Substitutions in a nanobody against a phage regulatory CII family protein

The target is a phage regulatory CII family protein from Mailhella, possibly a single domain of it: MKRRTEAMLFHDFSMLVQDVVVSAPCGVQMLARRVGKTYPTLMREVNPYDKGAKLGADTLLNIMLVSRDVRPLEYMAQLMGLRLERMPGKEEGE

Starting nanobody, numbered sequentially along the chain: QVQLVESGGGLVQPGRSLRLSCAASGYDLSEGIVAWYRQAPGKQRELVASIFSSGFTNYADSVKGRFTISRDNGKNTVYLQMNSLKPEDTAVYYCNVIVYDYWGQGTQVTVSS

Here is the predicted structure of the unmutated complex.
Amino acid sequence: MKRRTEAMLFHDFSMLVQDVVVSAPCGVQMLARRVGKTYPTLMREVNPYDKGAKLGADTLLNIMLVSRDVRPLEYMAQLMGLRLERMPGKEEGE
Amino acid sequence: QVQLVESGGGLVQPGRSLRLSCAASGYDLSEGIVAWYRQAPGKQRELVASIFSSGFTNYADSVKGRFTISRDNGKNTVYLQMNSLKPEDTAVYYCNVIVYDYWGQGTQVTVSS
């Protein structure tokens, strides 16, 4: 078998977003507050093994904006056959 | 046409180390996300580690602190250093280039007394 399944993609993406959340520089409790979630709710939404909780696109965007970790964006770009480039004049601040 | 070749697998005792290599031709591994997956008999493939174009890495909980993914751009090769190996690490290990969903042939790692 030489292709990723849809289930593998969703699981691996959730693992990535979970790592972004738990490694956030401001700490996971503050990140949850800043994205408008309780800590337990956020952790359910990024748990790759939780079948019932859904991570909303607005929450994902806010996770990246607050954490300044663009790994989820790079993953999505690569799945779409694209790569990221830093815009001219944007300082490296991550 | 992209080709990926994994190497470095083998049979080792628990607690020992192995280093896997994924060498690529036809694709510059520094431009994208490269991942190591593993598949044990009767189980689904699972993500072990990934390295992003930025150099950021991601690890499965089961291997954090024991495994290290790295990239040598001069050799167009990605490595997986596996320390403190356990029997549950026994699997075929595959490297994957996310953008093209290309897979190598895999390399067997067996950890057994």
């Amino acid at each position: 078998m030489k292709r990723r399944t849809e289930a593998m993609l969703f699981h691996d993406f959730s693992m990535l977003v979970q790592d972004v959340v738990v490694s956030a520089p401001c700490g996971v409790q503050m990140l949850a507050r800043r994205v408008g979630k309780t800590y337990p709710t956020l952790m359910r939404e990024v748990n790759p093994y939780d079948k019932g909780a859904k991570l909303g696109a607005d929450t994902l965007l806010n996770i990246m904006l607050v954490s300044r970790d663009v790994r989820p964006l790079e993953y999505m770009a690569q799945l779409m056959g694209l790569r990221l480039e830093r815009m001219p004049g944007k300082e490296e601040g991550e | 046409q992209v080709q990926l070749v994994e190497s470095g697998g083998g049979l080792v005792q628990p607690g020992r180390s192995l280093r896997l290599s994924c060498a690529a031709s036809g694709y510059d591994l520094s431009e994208g996300i490269v991942a190591w997956y593993r598949q044990a008999p009767g189980k689904q493939r699972e993500l072990v580690a990934s390295i992003f174009s930025s150099g950021f890495t991601n690890y499965a909980d089961s291997v954090k602190g024991r495994f290290t993914i790295s990239r040598d751009n001069g050799k167009n090769t990605v490595y997986l250093q596996m320390n403190s190996l356990k029997p549950e690490d026994t699997a075929v290990y595959y490297c994957n280039v996310i953008v093209y969903d290309y897979w190598g042939q895999g390399t067997q790692v067996t950890v057994s007394s």

All structures and outcomes here are computed, and none has been checked by experiment.

1. The first round changes the binder's Val99 to Asn. This CDR3 valine rests against the target's Gln78 and Gly81. The substitution is predicted to be very harmful, so the starting design remains the template, the best design so far and the basis for the next round. The variant has no reliable binding pose. A polar amide may be a poor replacement for a small nonpolar group lying against this surface.

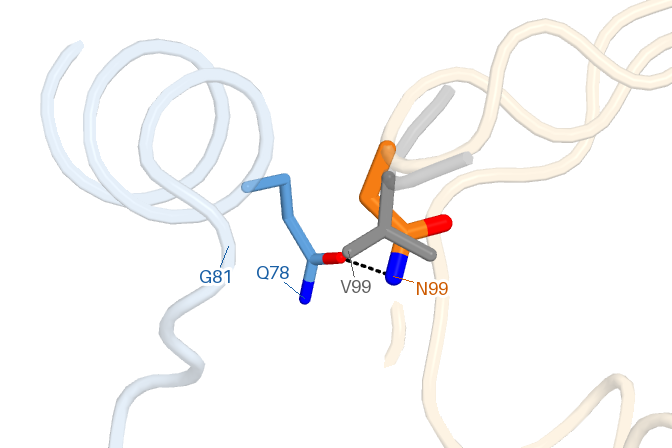
Val99 to Asn beside the target's Gln78 and Gly81, with the old side chain gray, the new one orange and target residues blue. Each close-up shows one of several predicted models, with close polar atoms joined by dashes; some don't hold up in repeat predictions, and the text doesn't count them.

2. Three binder substitutions come together: Asn58 to Leu, Asn96 to His and Val99 to Ala. Asn58, in CDR2, touches the target's Leu16. In CDR3, Asn96 hydrogen-bonds to the target's Arg4 and Val99 meets its Gln78 and Gly81. The combination is predicted to do great harm and is dropped. No dependable complex emerges, and this round cannot say which change is responsible.

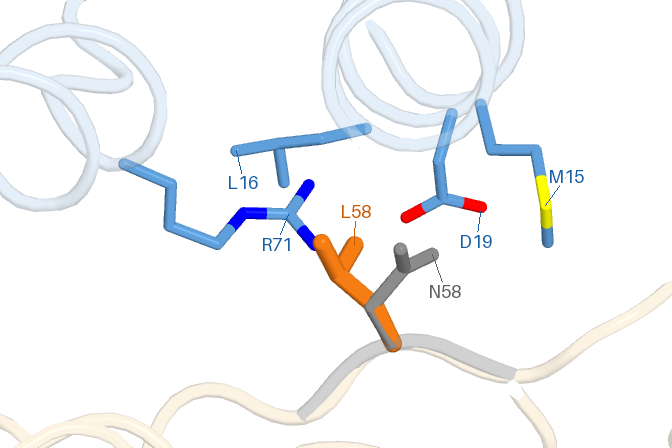
Asn58 to Leu in an overlay of the two designs, with the target's Met15, Leu16, Asp19 and Arg71.

3. The binder's Asn96 to His is tried alone, replacing the amide that hydrogen-bonds to the target's Arg4. It is predicted to be severely harmful, and the template stands. The pose is again uncertain, so this substitution could account for round 2 by itself. Why histidine is unsuitable in this design is unclear.

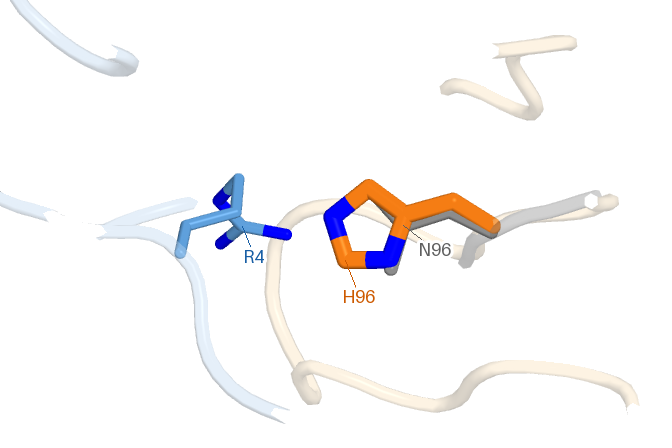
Asn96 to His in an overlay of the two designs, with the target's Arg4.

4. The binder's Asp101 to Asn alters a CDR3 residue that lies against the target's Arg3 and Arg4, forming a salt bridge with Arg4 and a hydrogen bond to its backbone. The prediction is strongly harmful, and the change is discarded. The variant cannot be placed on the target with confidence. Asparagine keeps nearly the same shape but loses the charge, which suggests that this basic N-terminal stretch of the target needs an acidic partner.

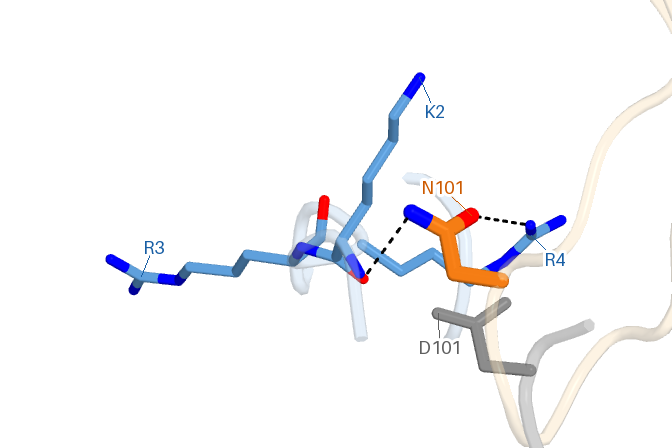
Asp101 to Asn beside the target's Lys2, Arg3 and Arg4.

5. This round combines the binder's Ile33 to Arg, Phe56 to Glu and Asn58 to His. Ile33, in CDR1, sits against the target's Glu74, Tyr75 and Gln78, while Phe56 and Asn58, in CDR2, touch its Arg71 and Leu16 respectively. The set is predicted to be very harmful and is not kept. No credible pose results. Putting charges in place of two hydrophobic side chains may disrupt packing, but no single substitution can be blamed.

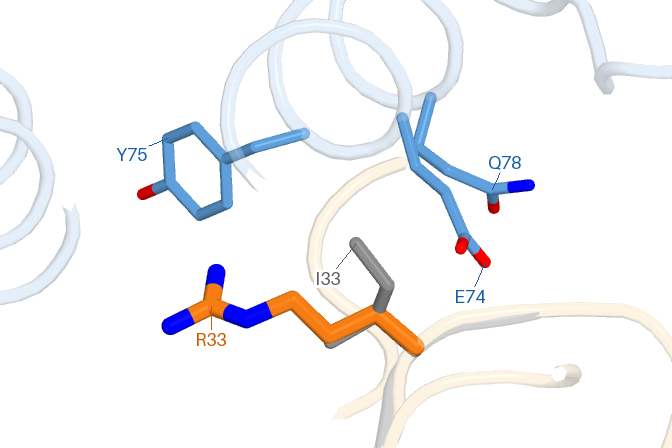
Ile33 to Arg in an overlay of the two designs, with the target's Glu74, Tyr75 and Gln78.

6. The binder's Asn58 to Ser shortens the side chain that touches the target's Leu16. This is predicted to be harmless, with no clear gain, so the template keeps Asn58. Ser58 hydrogen-bonds to the target's Asp19 instead. Elsewhere, the binder's Arg45 loses its hydrogen bond to the target's Arg3 backbone, and its Trp103 leaves the target's Lys2. The gain and losses may roughly cancel.

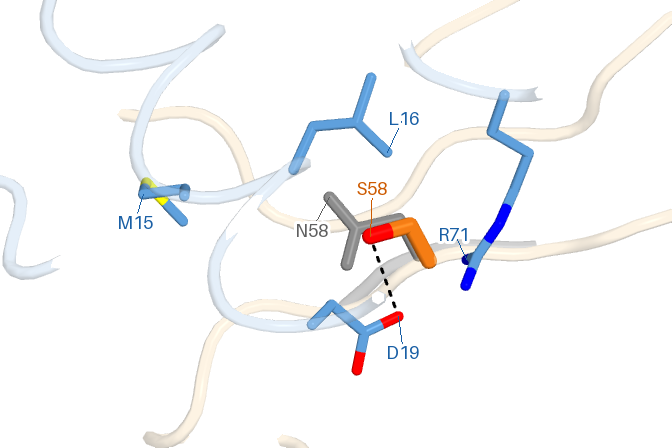
Asn58 to Ser among the target's Met15, Leu16, Asp19 and Arg71.

7. The binder's Phe52 to Tyr adds a hydroxyl to a CDR2 ring lodged among the target's Leu16, Arg71 and Glu74. Small as it is, the substitution is predicted to be highly harmful and is rejected. It yields no trustworthy pose. The site may lack either room for the hydroxyl or a suitably placed hydrogen-bond partner.

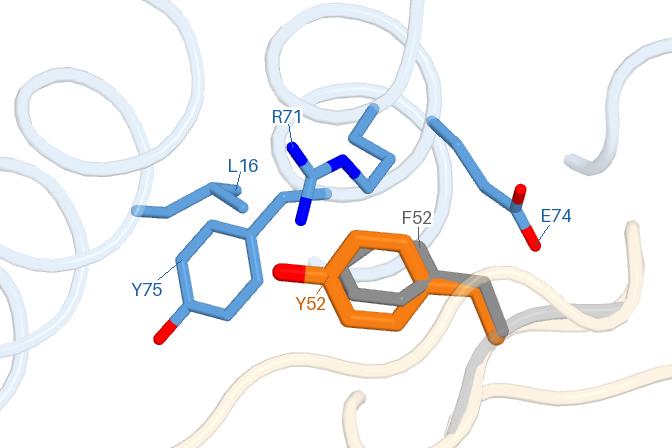
Phe52 to Tyr in an overlay of the two designs, with the target's Leu16, Arg71, Glu74 and Tyr75.

8. The binder's Asn58 to Asp puts a negative charge on the residue next to the target's Leu16. A large harmful effect is predicted, leaving the template unchanged. The complex is no longer modelled with confidence. Round 6 shows that the target's Asp19 is within reach of this position, so repulsion between the carboxylates is a plausible cause.

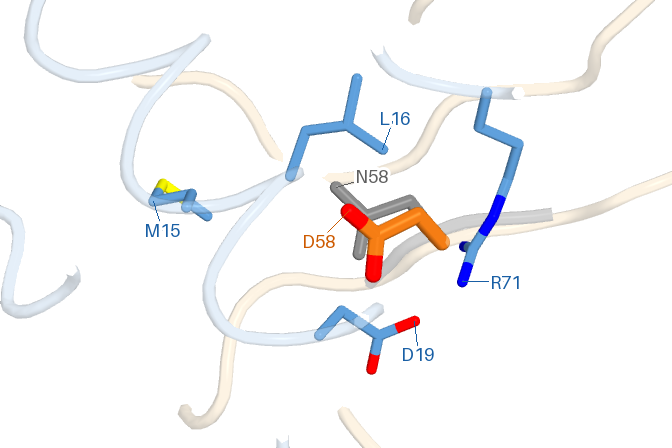
Asn58 to Asp in an overlay of the two designs, with the target's Met15, Leu16, Asp19 and Arg71.

9. The binder's Phe52 to Ile exchanges the ring contacting the target's Leu16, Arg71 and Glu74 for a branched aliphatic group. It is predicted to be very harmful, and Phe52 stays. No convincing pose is found. Together with round 7, this suggests that hydrophobicity is not enough and that the site suits the size and flat shape of an unsubstituted ring.

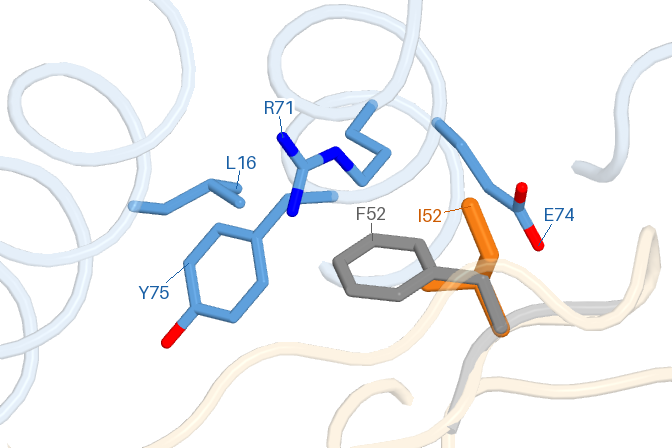
Phe52 to Ile in an overlay of the two designs, with the target's Leu16, Arg71, Glu74 and Tyr75.

10. The binder takes Glu31 to Asp, Asn58 to Leu and Val99 to Ala. Glu31, in CDR1, forms a salt bridge with the target's Arg83, Asn58 touches its Leu16, and Val99 meets its Gln78 and Gly81. The combination is predicted to be helpful and becomes the template.

Asp31 keeps the salt bridge and adds a backbone hydrogen bond to the target's Gln78. Leu58 lies against the target's Leu16 and Asp19, Ala99 retains only the Gln78 contact, and the binder's Arg45 loses its bond to the target's Arg3 backbone. Leucine is a natural neighbor for Leu16, but the credit cannot be divided among the three changes.

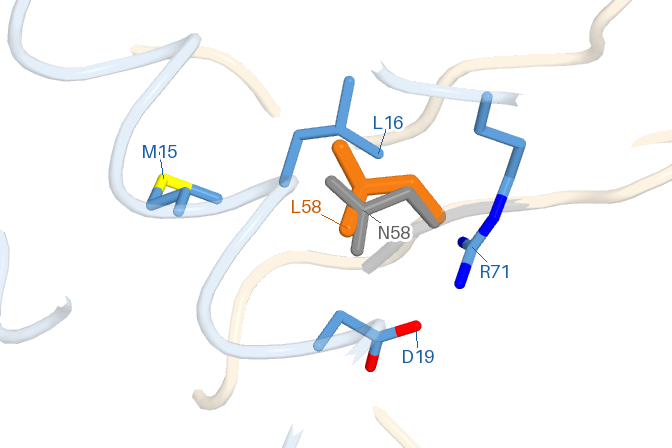
Asn58 to Leu among the target's Met15, Leu16, Asp19 and Arg71.

11. The binder's Asp31 to Lys, Ile33 to Asn and Asp101 to Asn are made together. In the template, Asp31 engages the target's Gln78 and Arg83, Ile33 covers its Glu74, Tyr75 and Gln78, and Asp101 pairs with its Arg4. The set is predicted to be severely harmful and is dropped. The nanobody adopts a different pose, in which Lys31 and Asn101 have no consistent partners and Asn33 touches and hydrogen-bonds to the target's Asp12. Given round 4, neutralizing Asp101 may be enough to explain this, though the other changes could contribute.

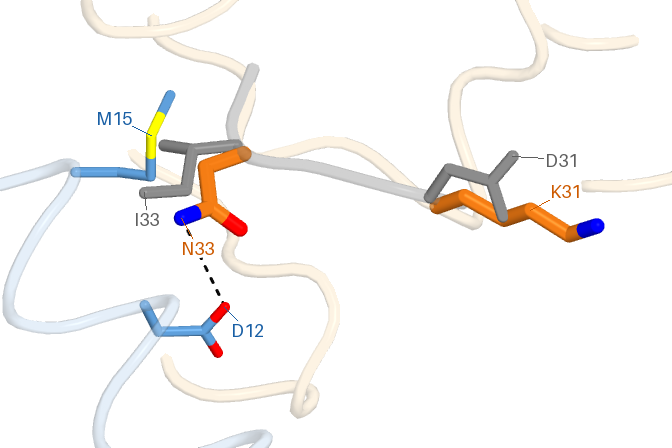
Ile33 to Asn and Asp31 to Lys in an overlay of the two designs, with the target's Asp12 and Met15.

12. The binder's Asn96 to His is applied to the round 10 template, where Asn96 only grazes the target's Arg4. The predicted effect is very harmful, and the template stands. The pose shifts and His96 finds no lasting contact. The binder's Ala99 leaves the target's Gln78, and its Asp101 loses the hydrogen bond to the target's Arg4 backbone. In this setting, histidine appears to disturb the seating of CDR3.

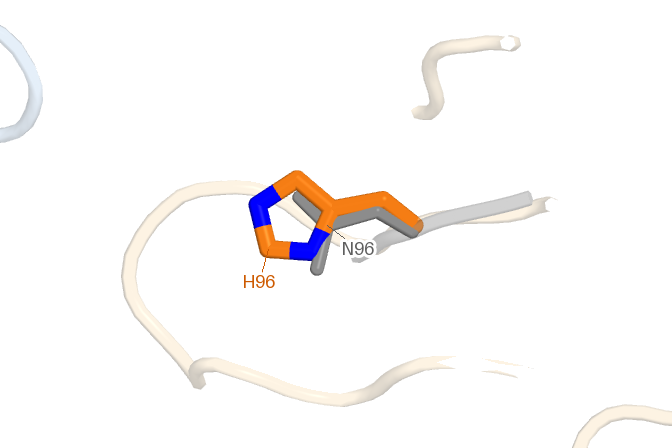
Asn96 to His in an overlay of the two designs, with no target residue near enough to be drawn.

13. The binder's Ile98 to Ala trims a CDR3 residue whose side chain contacts the target's Tyr75 and Leu79 and whose backbone hydrogen-bonds to its Arg4. This is predicted to be strongly harmful and is discarded. The pose moves, bringing Ala98 against the target's Asp19. The binder's Phe52 gains contact with the target's Tyr75, but its Leu47 and Ala99 part from the target's Asp12 and Gln78 respectively. Isoleucine probably anchors the loop on a hydrophobic patch that a methyl group cannot cover.

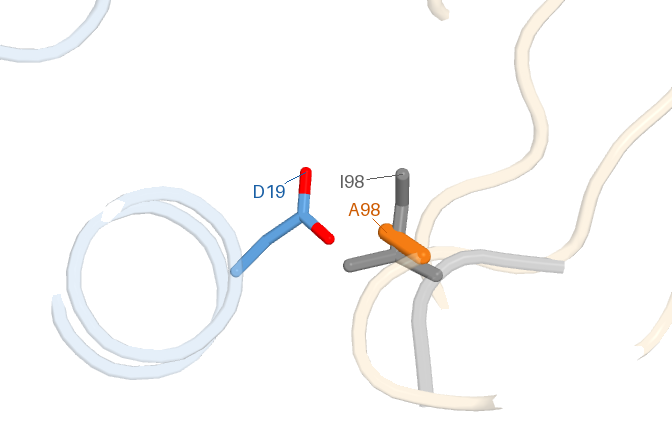
Ile98 to Ala in an overlay of the two designs, with the target's Asp19.

14. The binder's Phe56 to Ser replaces the CDR2 ring lying on the target's Arg71 with a small polar group. The substitution is predicted to be helpful and enters the template. Ser56 still touches Arg71. The binder's Ile33 gains a backbone hydrogen bond to the target's Gln78, and its Leu58 now reaches the target's Met15. The ring is evidently dispensable, and removing its bulk may let the neighboring residues settle closer.

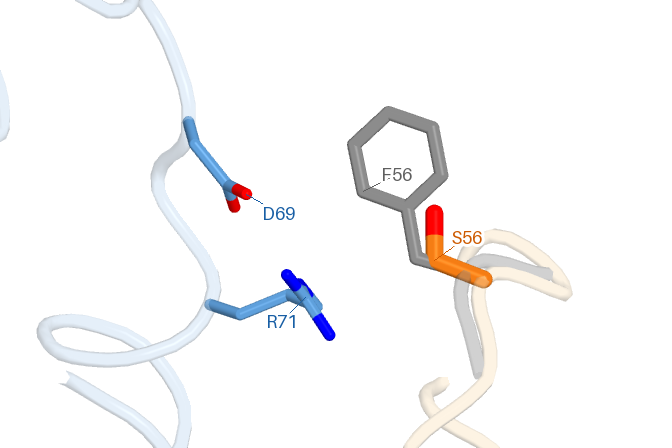
Phe56 to Ser beside the target's Asp69 and Arg71.

15. The binder's Asn96 to His is applied to the round 14 template, where Asn96 hydrogen-bonds to the target's Arg4. Here it is predicted to be helpful, and it is carried forward. His96 keeps that hydrogen bond, and the binder's Arg45 regains its bond to the target's Arg3 backbone, while its Ile98 and Ala99 draw away from the target's Tyr75 and Gln78 respectively. Only Ser56 separates this variant from that of round 12, so the effect of histidine seems to depend on CDR2. The contacts do not reveal how.

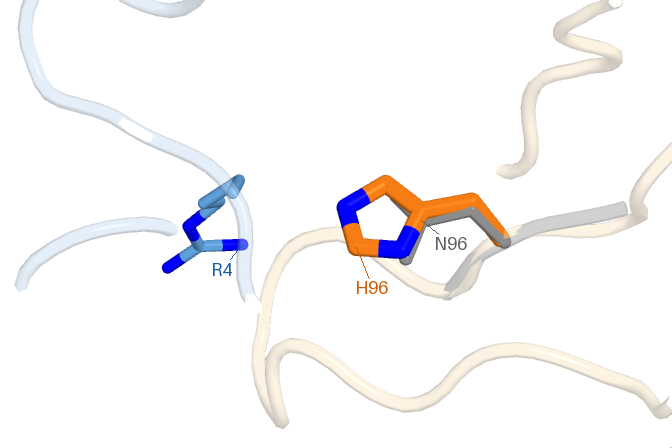
Asn96 to His beside the target's Arg4.

16. The binder's Ala99 to Val restores the original residue where alanine just brushes the target's Gln78. The prediction is harmless but no better, so Ala99 stays. Val99 contacts the target's Gln78 and Gly81, while the binder's Ile98 loses touch with the target's Leu79. One contact seems to be traded for another, and either small nonpolar residue serves.

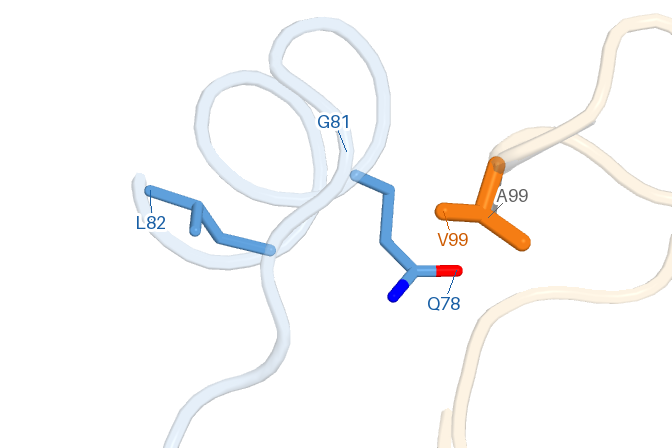
Ala99 to Val beside the target's Gln78, Gly81 and Leu82.

17. The binder's Thr57 to Ser removes a methyl group from a CDR2 residue whose backbone hydrogen-bonds to the target's Arg71. This is predicted to be neutral, and the template retains Thr57. Ser57 keeps the bond, although the binder's Ser56 loses contact with Arg71. The side chain probably matters little because the interaction runs through the main chain.

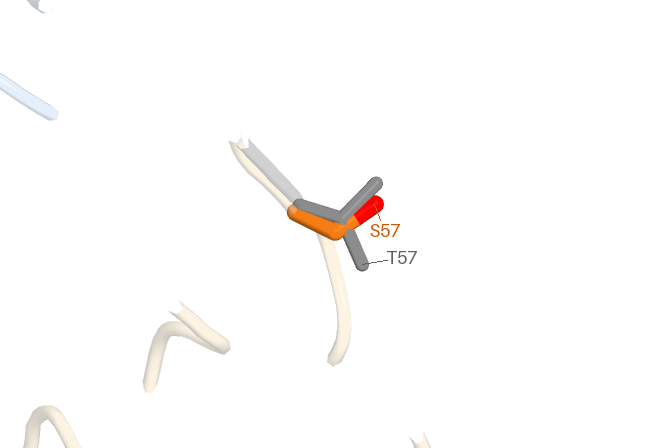
Thr57 to Ser, with no target residue near enough to be drawn.

18. The binder's Asp31 to Arg reverses the charge of the residue that forms a salt bridge with the target's Arg83. It is predicted to be harmless, without improvement, and Asp31 is kept. Arg31 lies against Arg83 despite their like charges, and the binder's Ala99 regains contact with the target's Gln78. Arginines can stack on one another, which may offset the repulsion, and the salt bridge appears to be optional.

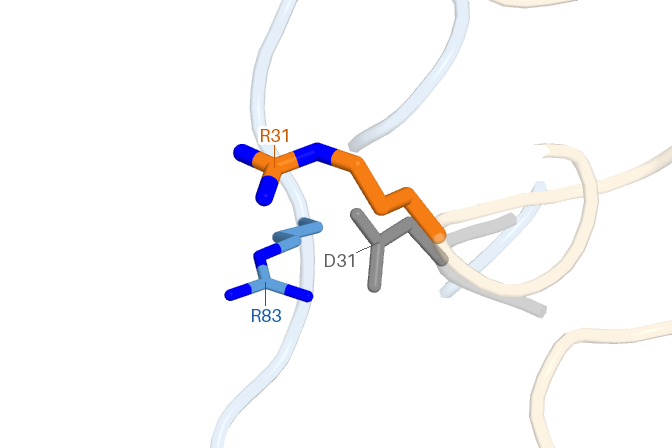
Asp31 to Arg beside the target's Arg83.

The best design overall is the round 15 template, which carries Glu31 to Asp, Phe56 to Ser, Asn58 to Leu, Asn96 to His and Val99 to Ala. Its interface is modelled with confidence and is predicted to be far better than that of the starting design.

Final sequence: QVQLVESGGGLVQPGRSLRLSCAASGYDLSDGIVAWYRQAPGKQRELVASIFSSGSTLYADSVKGRFTISRDNGKNTVYLQMNSLKPEDTAVYYCHVIAYDYWGQGTQVTVSS

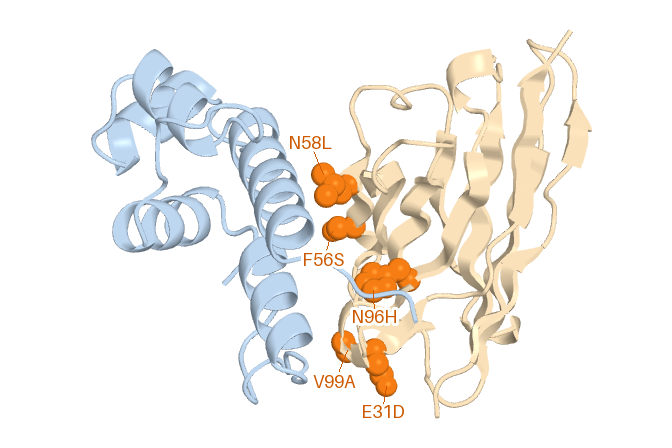
The whole final complex, with the target pale blue, the binder pale orange and the side chains that differ from the start as orange spheres.

For this target, the predictions favor a binder that grips the basic N-terminus and lays well-fitted hydrophobic side chains on the helices. The clearest needs in the binder are a negative charge at 101 for the target's Arg4, phenylalanine at 52 among its Leu16, Arg71 and Glu74, and a bulky nonpolar residue such as isoleucine at 98 near its Leu79. The binder's Ile33 and Ser53 also meet the helix bearing the target's Glu74, though neither is tested alone. Framework residues Tyr37, Arg45, Leu47, Lys64, Tyr94 and Trp103, never varied, contact the target from Lys2 to Asp19.

Elsewhere in the binder, the predictions favor serine over phenylalanine at 56, an uncharged residue such as leucine at 58, and alanine or valine at 99. Histidine at 96 helps only in the design that has Ser56. Position 57 accepts serine or threonine, and position 31 accepts either charge. The changes to avoid are neutralizing Asp101, shrinking Ile98 to alanine, replacing Phe52 with tyrosine or isoleucine, putting asparagine at 99, and placing aspartate at 58 beside the target's Asp19.